# Antibody Fv substitutions against a Moraxellaceae head decoration protein

Target, a Moraxellaceae head decoration protein or one domain of it: MNYNYTTEQPLAVDVAPITDSVVPTTATAYSRGDLLVITAGTNVATHSDIATGAQADWHVICLADVTAAEATAKIAAGVEMPVYVAGKFDVAEVKLSGVALTAAQKLAARAYANRSTKITLSVVK

Starting Fv: VH: QVQLPESGPRLVKPSETLSLTCSVSGESVSNSNYFWTWIRQHPGKGLEWIGNIHVEGLSDYSPSLKTRLTISIDTSKNQFYLRLNSATAADTAVYYCAREHVDLRSPEGMTDKMDVWGQGTTVTVSS VL: DIVMTQSPLSLPVTPGEPASISCRSSQSLLYPSGKNGLDWYLQKPGQSPQLLIYLVSNRASGVPDRFSGSGSGTYFTLKISRVEAEDVGVYYCMQTFHESHTFGQGTKVEIK

Here is the predicted structure of the unmutated complex.
């Protein structure tokens, strides 16, 4: 497996983030910083995406860009994509399906992260 | 009673910075359930949302104004501010401040109402 | 930006008659929760705007029950069951779905 992504990590505060890998959805693109929902048992990532009605019950942050073609190829090869599963991150760097959060969504995502994930989102000035 | 009087110069020269203050009483600008919001209304026209700010520093700006716009907050004075650089005659309007509720219990992070408005202040951009 | 289009833009009314104002958005305002980010505001002559209806159908404090809102997705309606003289002014819908909130053009309600 090759993790040679161009990484502009979300601004981490205080600690190195913890990474893991997940199964992409076929023919689905992922952007670095996307909030992802992981299906238990299959380890498959879907977007937390307000535009399609997807929920904000995300667990992980997408580490690197993956094109739809790359996602399909990864599935065929049995290769997973990298994600952050714990750490502190700049809330300005997280996204819903490639789209930056609104200020209100940033506040809600931060409150959710603190209660329900191993990720802390912070406002970096 | 929550009140949001606007204040600032009524006349601004072209190319100068339009600067307004909203003084909040009856509520703290530090209340995490609210964004503090600017709206304007051009002569004889409708309402235009300008942008908002939360006490933690998060804000959203109208794309048409974003490059010239700064909204800021001062918790010690219980005020928030509008600065619009490089003013033109097109910035002539009545400016309102408003309190904008956000429901942080909802995972969607919705803002859902602007329930308190200031009385408005007229700013004319003219030489 | 989400474009909000109101119809009609001018609505002359006779007191006691019903009135209806529509608001159409260029994108769906529907959240996964089933809520829609759509408010209605009234600006009476010479006054600041005031909240009338929030989240499509919830009347703000002190708003009479002759006002009602409905709709979902991209099409929303404000109804006044029996217009009173005090209801004159400009009515605005506003979407709160995106970071850049946008108003409709306004509907001017006035007595015939």
């Amino acid at each position: 497996m090759n993790y040679n992504y161009t990484t502009e990590q979300p601004l981490a505060v205080d600690v190195a983030p913890i990474t893991d890998s997940v199964v992409p959805t076929t023919a689905t693109a992922y952007s670095r910083g996307d909030l992802l929902v992981i299906t238990a048992g299959t380890n498959v990532a879907t977007h937390s995406d307000i535009a399609t009605g997807a929920q904000a019950d995300w667990h992980v942050i997408c580490l690197a860009d993956v094109t739809a073609a790359e996602a399909t190829a990864k599935i065929a090869a049995g290769v997973e994509m990298p994600v952050y599963v714990a750490g502190k991150f700049d809330v300005a760097e997280v996204k819903l399906s490639g789209v930056a959060l609104t200020a209100a969504q940033k506040l809600a995502a931060r409150a959710y992260a603190n209660r329900s994930t191993k990720i802390t989102l912070s406002v970096v000035k | 009673q929550v009140q949001l009087p606007e204040s600032g110069p009524r006349l601004v020269k072209p190319s100068e910075t339009l600067s307004l203050t909203c003084s909040v009483s009856g509520e703290s600008v530090s209340n995490s359930n609210y964004f503090w919001t600017w709206i304007r209304q051009h002569p004889g026209k409708g309402l235009e949302w300008i942008g908002n700010i939360h006490v933690e520093g998060l804000s959203d700006y109208s794309p048409s104004l974003k490059t010239r716009l700064t909204i800021s907050i001062d918790t010690s004075k219980n005020q928030f501010y509008l600065r619009l650089n490089s003013a033109t005659a097109a910035d002539t309007a009545v400016y309102y401040c408003a309190r904008e509720h956000v429901d942080l219990r909802s995972p969607e992070g919705m803002t859902d109402k602007m329930d308190v408005w200031g009385q408005g202040t007229t700013v004319t951009v003219s030489s | 930006d989400i474009v909000m289009t109101q119809s009609p833009l001018s609505l002359p009314v006779t007191p006691g008659e019903p009135a209806s104002i529509s608001c159409r958005s260029s994108q769906s305002l529907l959240y996964p929760s089933g809520k829609n980010g759509l408010d209605w505001y009234l600006q009476k002559p010479g006054q600041s705007p005031q909240l009338l209806i929030y989240l499509v159908s919830n009347r703000a404090s002190g708003v009479p029950d002759r006002f009602s809102g409905s709709g979902s997705g991209t099409y929303f309606t404000l109804k006044i069951s029996r217009v009173e003289a005090e209801d004159v002014g400009v009515y605005y819908c506003m979407q709160t779905f995106h970071e850049s909130h946008t108003f409709g053009q306004g509907t001017k309600v006035e007595i015939k």

The site comprised a helical face of the target, running from Ala103 to Arg115, and a nearby loop around Asp49 to Thr52. Binder residues are marked HC (heavy chain) or LC (light chain) and numbered sequentially along each chain; unmarked residues belong to the target. All structures and outcomes were computed, and none was confirmed by experiment.

Initially, the heavy chain covered Ala103, Ala104 and Leu107 and paired with Arg110, while the light chain touched Gly53 and Thr102. Each candidate was built on the incumbent, the best design so far, and compared with it.

## Candidate 1

HC Leu58→Tyr + LC Tyr31→Phe changed a leucine lying against Ala103, Lys106, Leu107 and Val123, and a tyrosine without steady contact. Predicted binding was looser than the incumbent's. No reliable placement emerged; a rigid phenol ring may have fitted poorly in the leucine's niche.

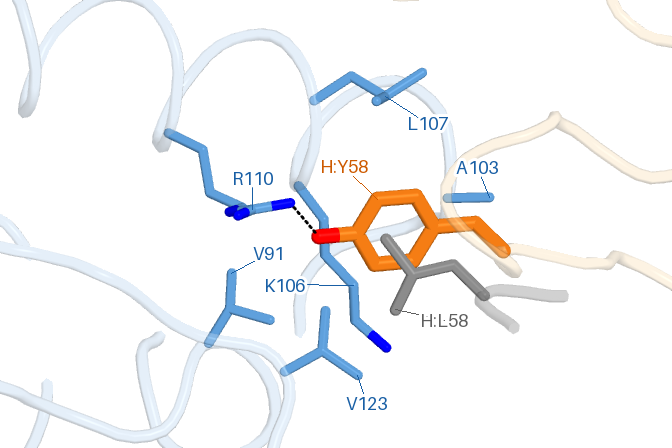
HC Leu58→Tyr near Ala103, Lys106, Leu107 and Val123, with the old side chain gray, the new one orange and target residues blue. Only one of the repeated predictions is pictured each time, with dashes for its possible hydrogen bonds; the text goes by what most predictions agree on, which may be fewer bonds.

## Candidate 2

The substitutions were HC Phe35→Leu + HC Glu56→Asp + LC Tyr31→Trp + LC Pro32→Lys. The phenylalanine had covered Ala103, Ala104 and Leu107, the glutamate had paired with Arg110, the proline had touched Gly53, and the tyrosine had been free.

Predicted potency was about the same, so the incumbent stayed. HC Asp56 kept the salt bridge, LC Lys32 formed another with Asp49, and LC Trp31 stayed free. HC Leu35 only grazed the helix, perhaps offsetting the new charge pair.

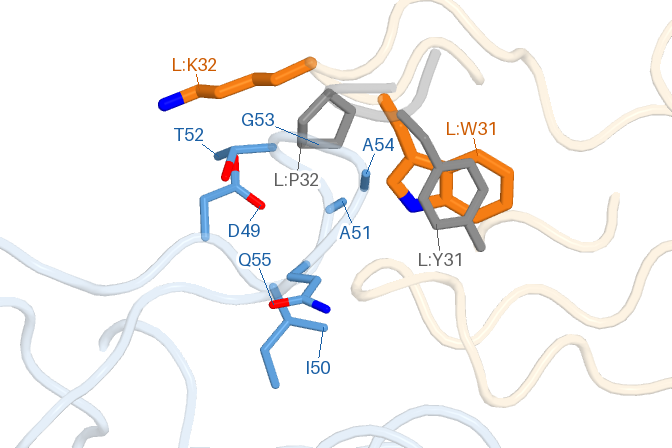
LC Pro32→Lys + LC Tyr31→Trp beside the target loop from Asp49 to Gln55.

## Candidate 3

HC His54→Val + HC Leu58→Met + HC Asp60→Gln + HC Leu104→Trp replaced three residues resting on Leu107 and an aspartate hydrogen-bonded to the Ala103 backbone. The modelled interface was far less stable, with no dependable arrangement. Reshaping so much of the helix contact together probably spoiled the fit.

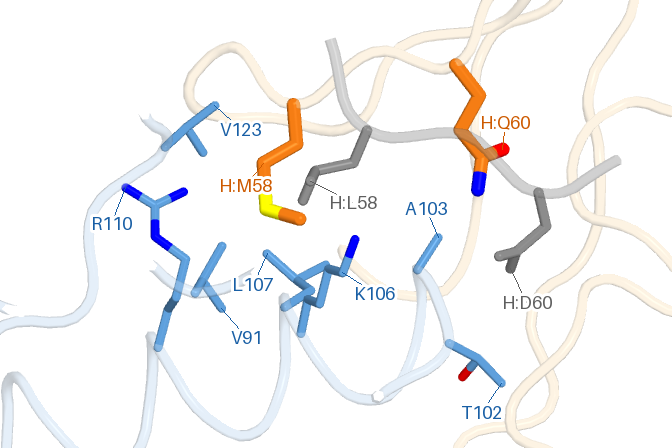
HC Leu58→Met + HC Asp60→Gln near Ala103, Lys106 and Leu107.

## Candidate 4

HC Glu56→Arg + HC Ser59→Asp + HC Leu104→His + LC Pro32→Arg altered residues that had, respectively, paired with Arg110, brushed Ala103, met Leu107 and touched Gly53. Predicted binding weakened sharply, and the placement was uncertain. Facing Arg110 with another positive charge was a plausible cause.

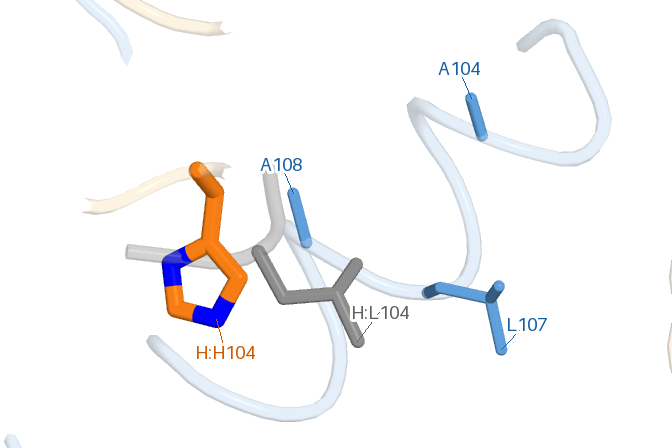
HC Leu104→His near Ala104, Leu107 and Ala108, overlaid on the earlier design's pose.

## Candidate 5

In HC Ser32→Ile + HC Pro107→Thr + HC Glu108→Lys + HC Asp112→Glu, the serine and aspartate had lacked steady contacts. The proline had grazed Ala108, and the glutamate Ile50 and Gln105.

The candidate was predicted to bind more tightly and became the incumbent. The Fv shifted, HC Ile32 settled on Leu107, and HC Leu104 gained Ala108. HC Lys108 skimmed the loop around Thr52, HC Thr107 brushed that residue, and HC Glu112 stayed free. Added nonpolar packing may have helped, though no substitution was isolated.

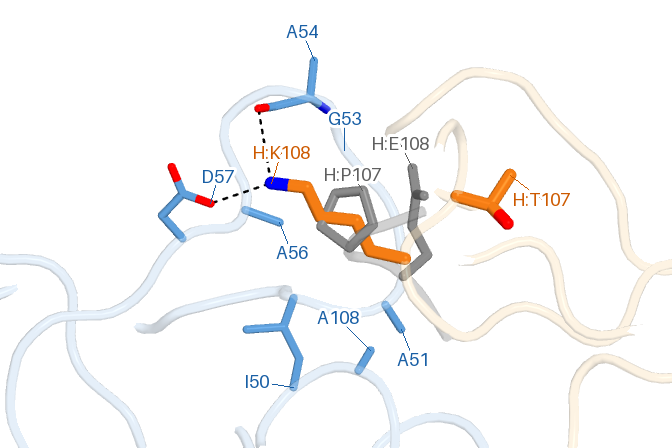
HC Glu108→Lys + HC Pro107→Thr near Ile50, Ala51, Gly53 and Ala108.

## Candidate 6

HC Leu58→Phe + HC Leu104→Phe + LC Tyr31→His + LC Pro32→Gly changed two leucines flanking Leu107 and two light-chain residues resting on Thr52. The binder was predicted to be much less potent and had no trustworthy position. Flat aromatic rings may have crowded spaces that suited branched side chains.

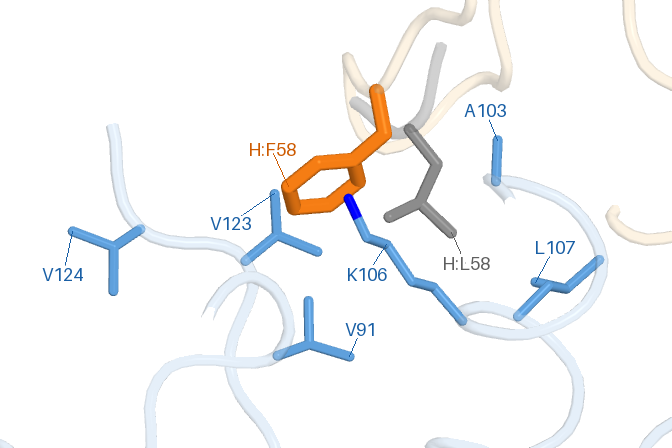
HC Leu58→Phe near Lys106, Leu107 and Val123, overlaid on the earlier design's pose.

## Candidate 7

HC Glu56→Asp + HC Gly57→Phe + HC Asp60→Asn + LC Tyr31→His involved the Arg110 partner, a glycine grazing Val123, the Ala103 hydrogen bond and a tyrosine against Ala51 and Thr52.

Predicted interface stability fell steeply, leaving no reliable geometry. HC Asp56 had been tolerated earlier, so suspicion fell on the other changes. Replacing glycine can strain a turn, and asparagine lacks the charge that suits a helix's amino-terminal end, where Ala103 lay.

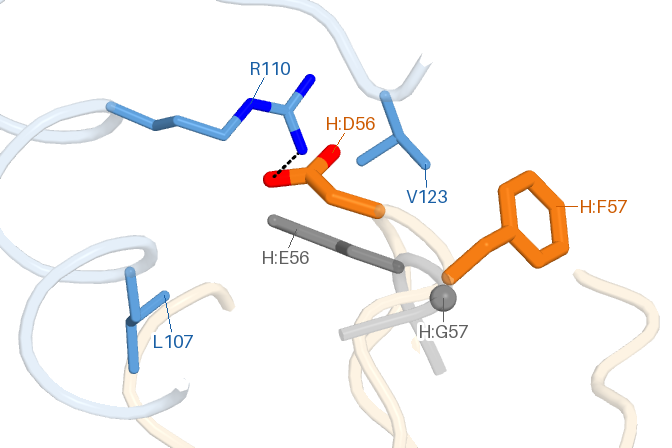
HC Glu56→Asp + HC Gly57→Phe near Leu107, Arg110 and Val123.

## Candidate 8

The set was HC Phe35→Trp + HC His54→Leu + HC Ser59→Pro + LC Ser33→Ile. The first two residues had met Leu107, HC Ser59 had brushed Ala103, and LC Ser33 had hydrogen-bonded to the Thr52 backbone.

Computed binding weakened greatly, and the complex was poorly defined. Isoleucine could not supply the serine's hydroxyl, and proline may have distorted CDR-H2.

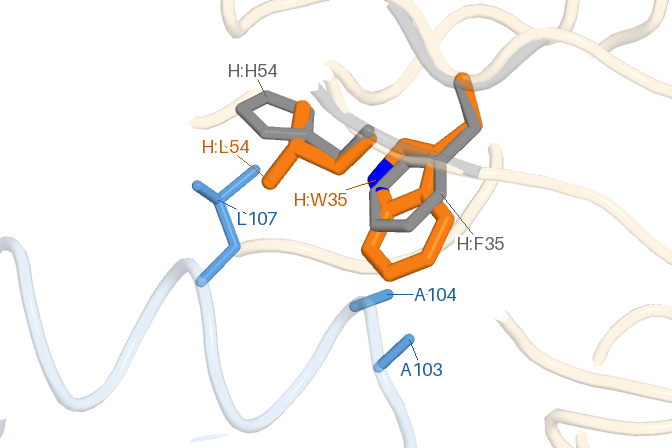
HC Phe35→Trp + HC His54→Leu near Ala103, Ala104 and Leu107, overlaid on the earlier design's pose.

## Candidate 9

HC Asp60→Gly + HC Leu104→Lys + LC Pro32→Val + LC Ser33→Leu changed the Ala103 hydrogen bond, packing against Leu107 and Ala108, and two contacts with Thr52. Predicted binding was far looser, without a credible placement. Removing hydrogen-bonding side chains at both helix and loop probably contributed.

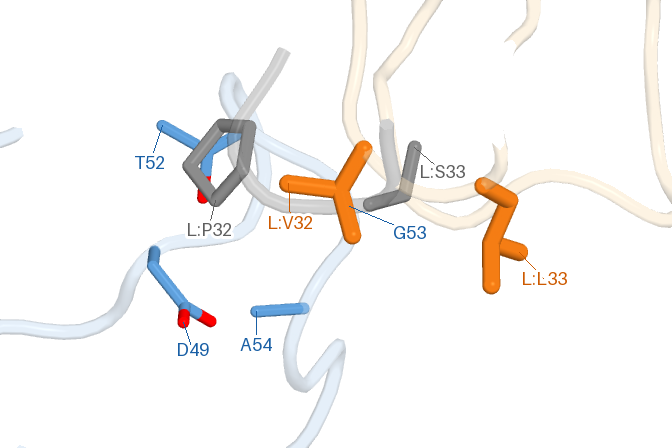
LC Pro32→Val + LC Ser33→Leu near Asp49, Thr52 and Gly53.

## Candidate 10

HC Glu100→Asn + HC Thr107→Pro replaced a glutamate without steady contact and restored proline where threonine had grazed Thr52. The pair raised predicted potency and was carried forward.

Neither new residue held the target. Elsewhere, HC Val102 moved from Ala104 to Leu107, HC Leu104 left Leu107, and LC Ser33 gained a hydrogen bond to Thr52. The benefit was probably indirect, perhaps through the shape of CDR-H3.

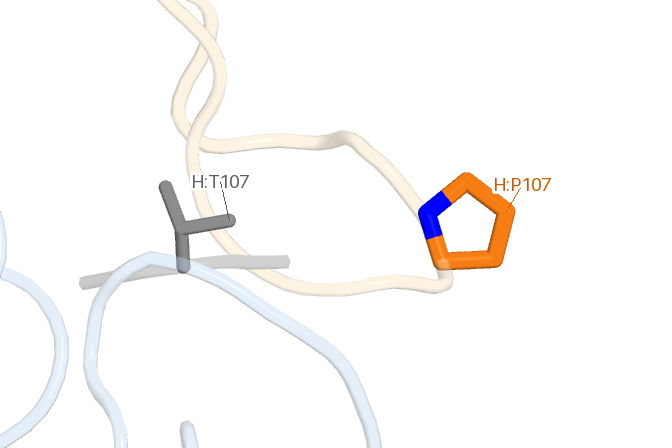
HC Thr107→Pro, with the old binder overlaid on the new pose and no target residue close enough to draw.

## Candidate 11

HC Phe35→Trp + LC Ser33→Phe enlarged a ring covering Ala103, Ala104 and Leu107, and a serine hydrogen-bonded to Asp49 and Thr52. The predicted interface was much less stable.

The Fv sat differently, with HC Trp35 on Leu107 and Arg110, and LC Phe33 on Val99 and Thr102. Extra bulk and the missing hydroxyl may have displaced it from the loop.

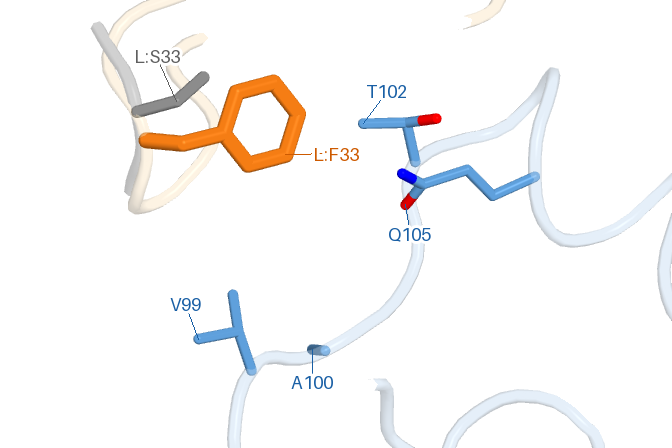
LC Ser33→Phe near Val99, Thr102 and Gln105, with the old binder overlaid on the new pose.

## Candidate 12

HC Ile32→Phe + HC Asp60→Asn + LC Tyr31→Phe + LC Glu99→Leu altered, in order, a light touch on Leu107, hydrogen bonds to Ala103 and Gln105, and packing on Thr102. Predicted binding dropped sharply, with no dependable structure. Losing two acids near the helix's start may have mattered.

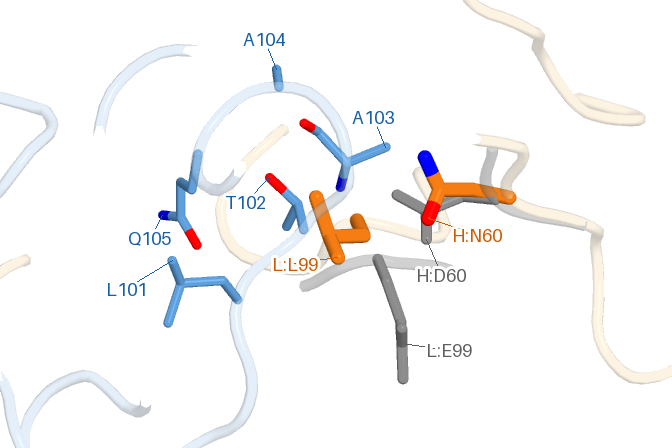
LC Glu99→Leu + HC Asp60→Asn near Thr102, Ala103 and Gln105, overlaid on the earlier design's pose.

## Candidate 13

The substitutions were HC Ile32→Leu + HC Glu56→Asn + HC Leu104→Arg + HC Lys108→Arg. The isoleucine had brushed Leu107, the glutamate had paired with Arg110, and the lysine had skimmed the loop. The leucine had met Ala108 and hydrogen-bonded to Tyr112 through its backbone.

Binding was predicted to be looser. HC Arg104 lay on Leu107 and Ala108 without the Tyr112 bond, while HC Leu32 and HC Arg108 made only faint contact. Neutral HC Asn56 lost the salt bridge, a likely cost.

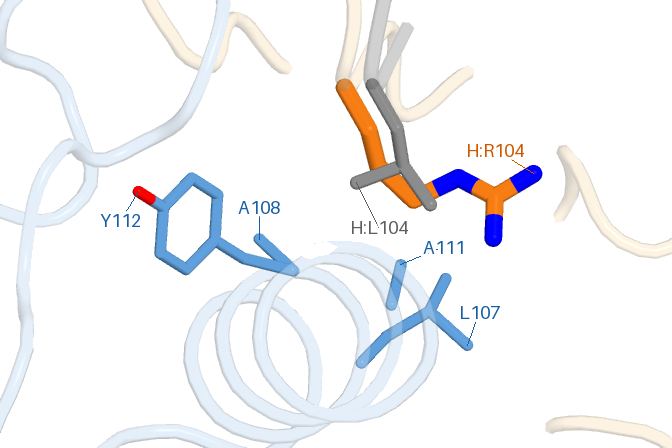
HC Leu104→Arg near Leu107, Ala108, Ala111 and Tyr112.

## Candidate 14

HC His54→Tyr + HC Gly109→Ser + LC Thr96→Asp + LC Phe97→Ser changed a Leu107 contact, a glycine close to the loop and Tyr112, and two residues grazing Thr102. Modelled potency fell greatly, and no convincing complex formed. The histidine and glycine positions may have had little room for larger residues.

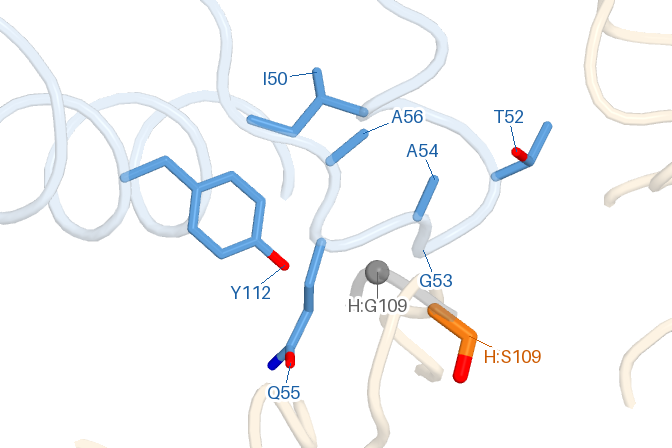
HC Gly109→Ser near Ile50, Thr52, Gly53 and Tyr112.

## Candidate 15

LC Tyr31→Phe + LC Pro32→Gly replaced a tyrosine that met Ala51 and hydrogen-bonded to Gln105, and a proline against Asp49. The modelled interface was about as stable as before, and the incumbent stayed.

Both new residues only brushed Asp49, and LC Phe31 also grazed Gln105, so the old contacts seemed dispensable. This pointed toward HC Leu58→Tyr as the problem in candidate 1, although the background differed.

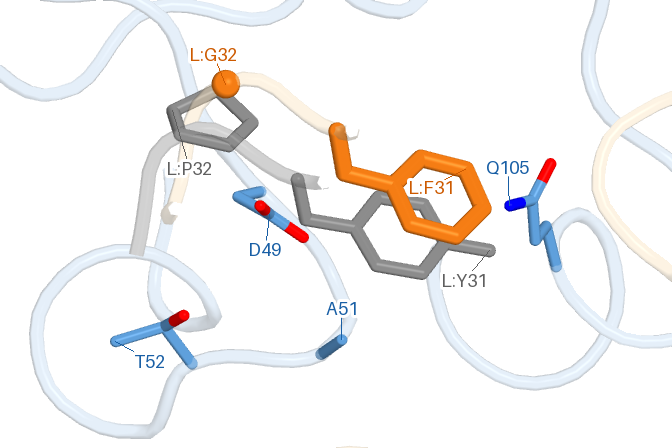
LC Tyr31→Phe + LC Pro32→Gly near Asp49, Ala51 and Gln105.

## Candidate 16

In HC Leu104→Ile + HC Arg105→Asn + LC Pro32→Leu + LC Asn36→Ser, the leucine had contacted Ala108 and Tyr112, and the proline Asp49. The other two had lacked steady contacts. Predicted binding improved, making this the incumbent.

HC Ile104 packed against Ala108 and Tyr112, though the backbone bond to Tyr112 disappeared, as did the bond from LC Tyr31 to Gln105. LC Leu32 reached His47 and hydrogen-bonded to Asp49 through its backbone NH, which proline lacks. HC Asn105 and LC Ser36 stayed free. Better fit at both patches was plausible, but the credit could not be divided.

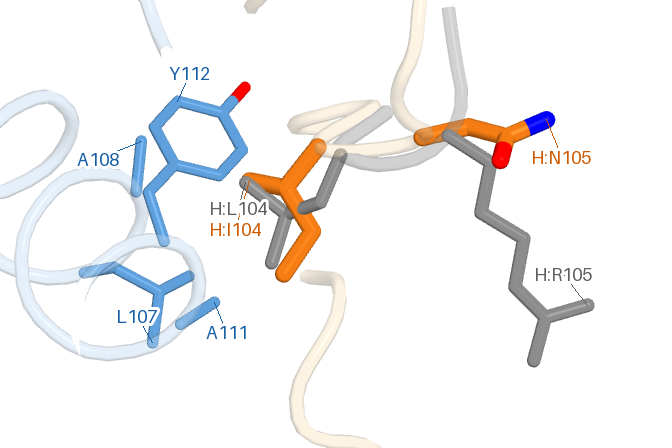
HC Leu104→Ile + HC Arg105→Asn near Leu107, Ala108, Ala111 and Tyr112.

## Candidate 17

HC Phe35→His + HC Ile104→Val + LC Tyr31→Gln + LC Glu99→Leu changed, in order, packing on Ala103, Ala104 and Leu107; on Ala108 and Tyr112; on Ala51; and on Thr102. Predicted binding was looser.

HC Val104 touched more of the helix, LC Gln31 met Asp49, and LC Leu99 kept Thr102. However, HC His35, HC His54 and HC Leu58 all lacked contact with Leu107, and HC Met110 lost its backbone bond to Ile50. These losses probably outweighed the gains.

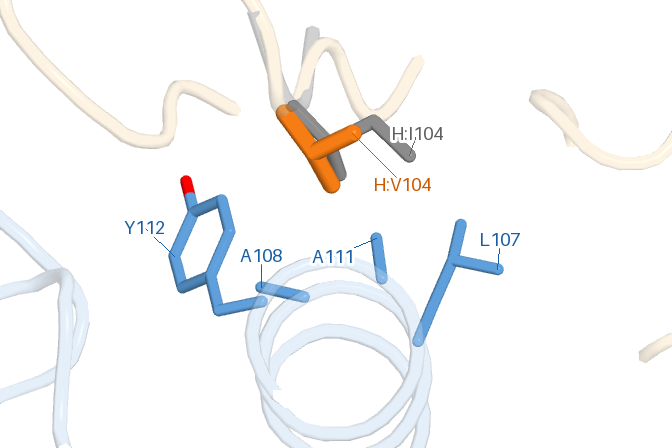
HC Ile104→Val near Leu107, Ala108, Ala111 and Tyr112.

## Final design and target preferences

Candidate 16 was best overall, with predicted binding far better than the start and a moderately confident interface. It carried HC Ser32→Ile + HC Glu100→Asn + HC Leu104→Ile + HC Arg105→Asn + HC Glu108→Lys + HC Asp112→Glu + LC Pro32→Leu + LC Asn36→Ser.

Final Fv: VH: QVQLPESGPRLVKPSETLSLTCSVSGESVSNINYFWTWIRQHPGKGLEWIGNIHVEGLSDYSPSLKTRLTISIDTSKNQFYLRLNSATAADTAVYYCARNHVDINSPKGMTEKMDVWGQGTTVTVSS VL: DIVMTQSPLSLPVTPGEPASISCRSSQSLLYLSGKSGLDWYLQKPGQSPQLLIYLVSNRASGVPDRFSGSGSGTYFTLKISRVEAEDVGVYYCMQTFHESHTFGQGTKVEIK

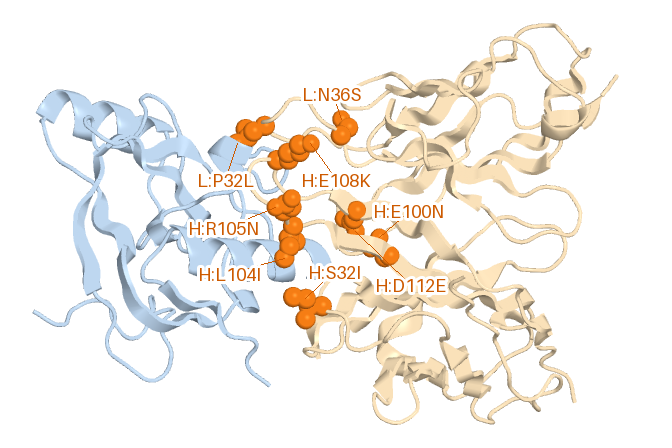
The final complex, with the target pale blue, the binder pale orange and side chains differing from the start as orange spheres.

Because substitutions came in groups, single-position preferences remained inferences. The predictions favored close, mostly nonpolar packing around Leu107 by HC Phe35, HC His54, HC Leu58 and HC Val102, extended to Ala108 and Tyr112 by a branched aliphatic residue at HC 104. Around this core, they favored an acid at HC 56 for Arg110 and HC Asp60 for the Ala103 backbone. HC Ser106 added a hydrogen bond to Arg115, and LC Glu99 rested on Thr102.

At the loop, the favored design held Ile50 with HC Met110 and Asp49 with the backbones of LC Leu32 and small, polar LC Ser33. LC 31 and LC 32 tolerated some variety. The predictions disfavored combinations that enlarged HC Phe35, replaced HC His54, HC Leu58 or HC Asp60, removed the acid at HC 56, or put aromatic or basic residues at HC 104 or hydrophobic bulk at LC 33.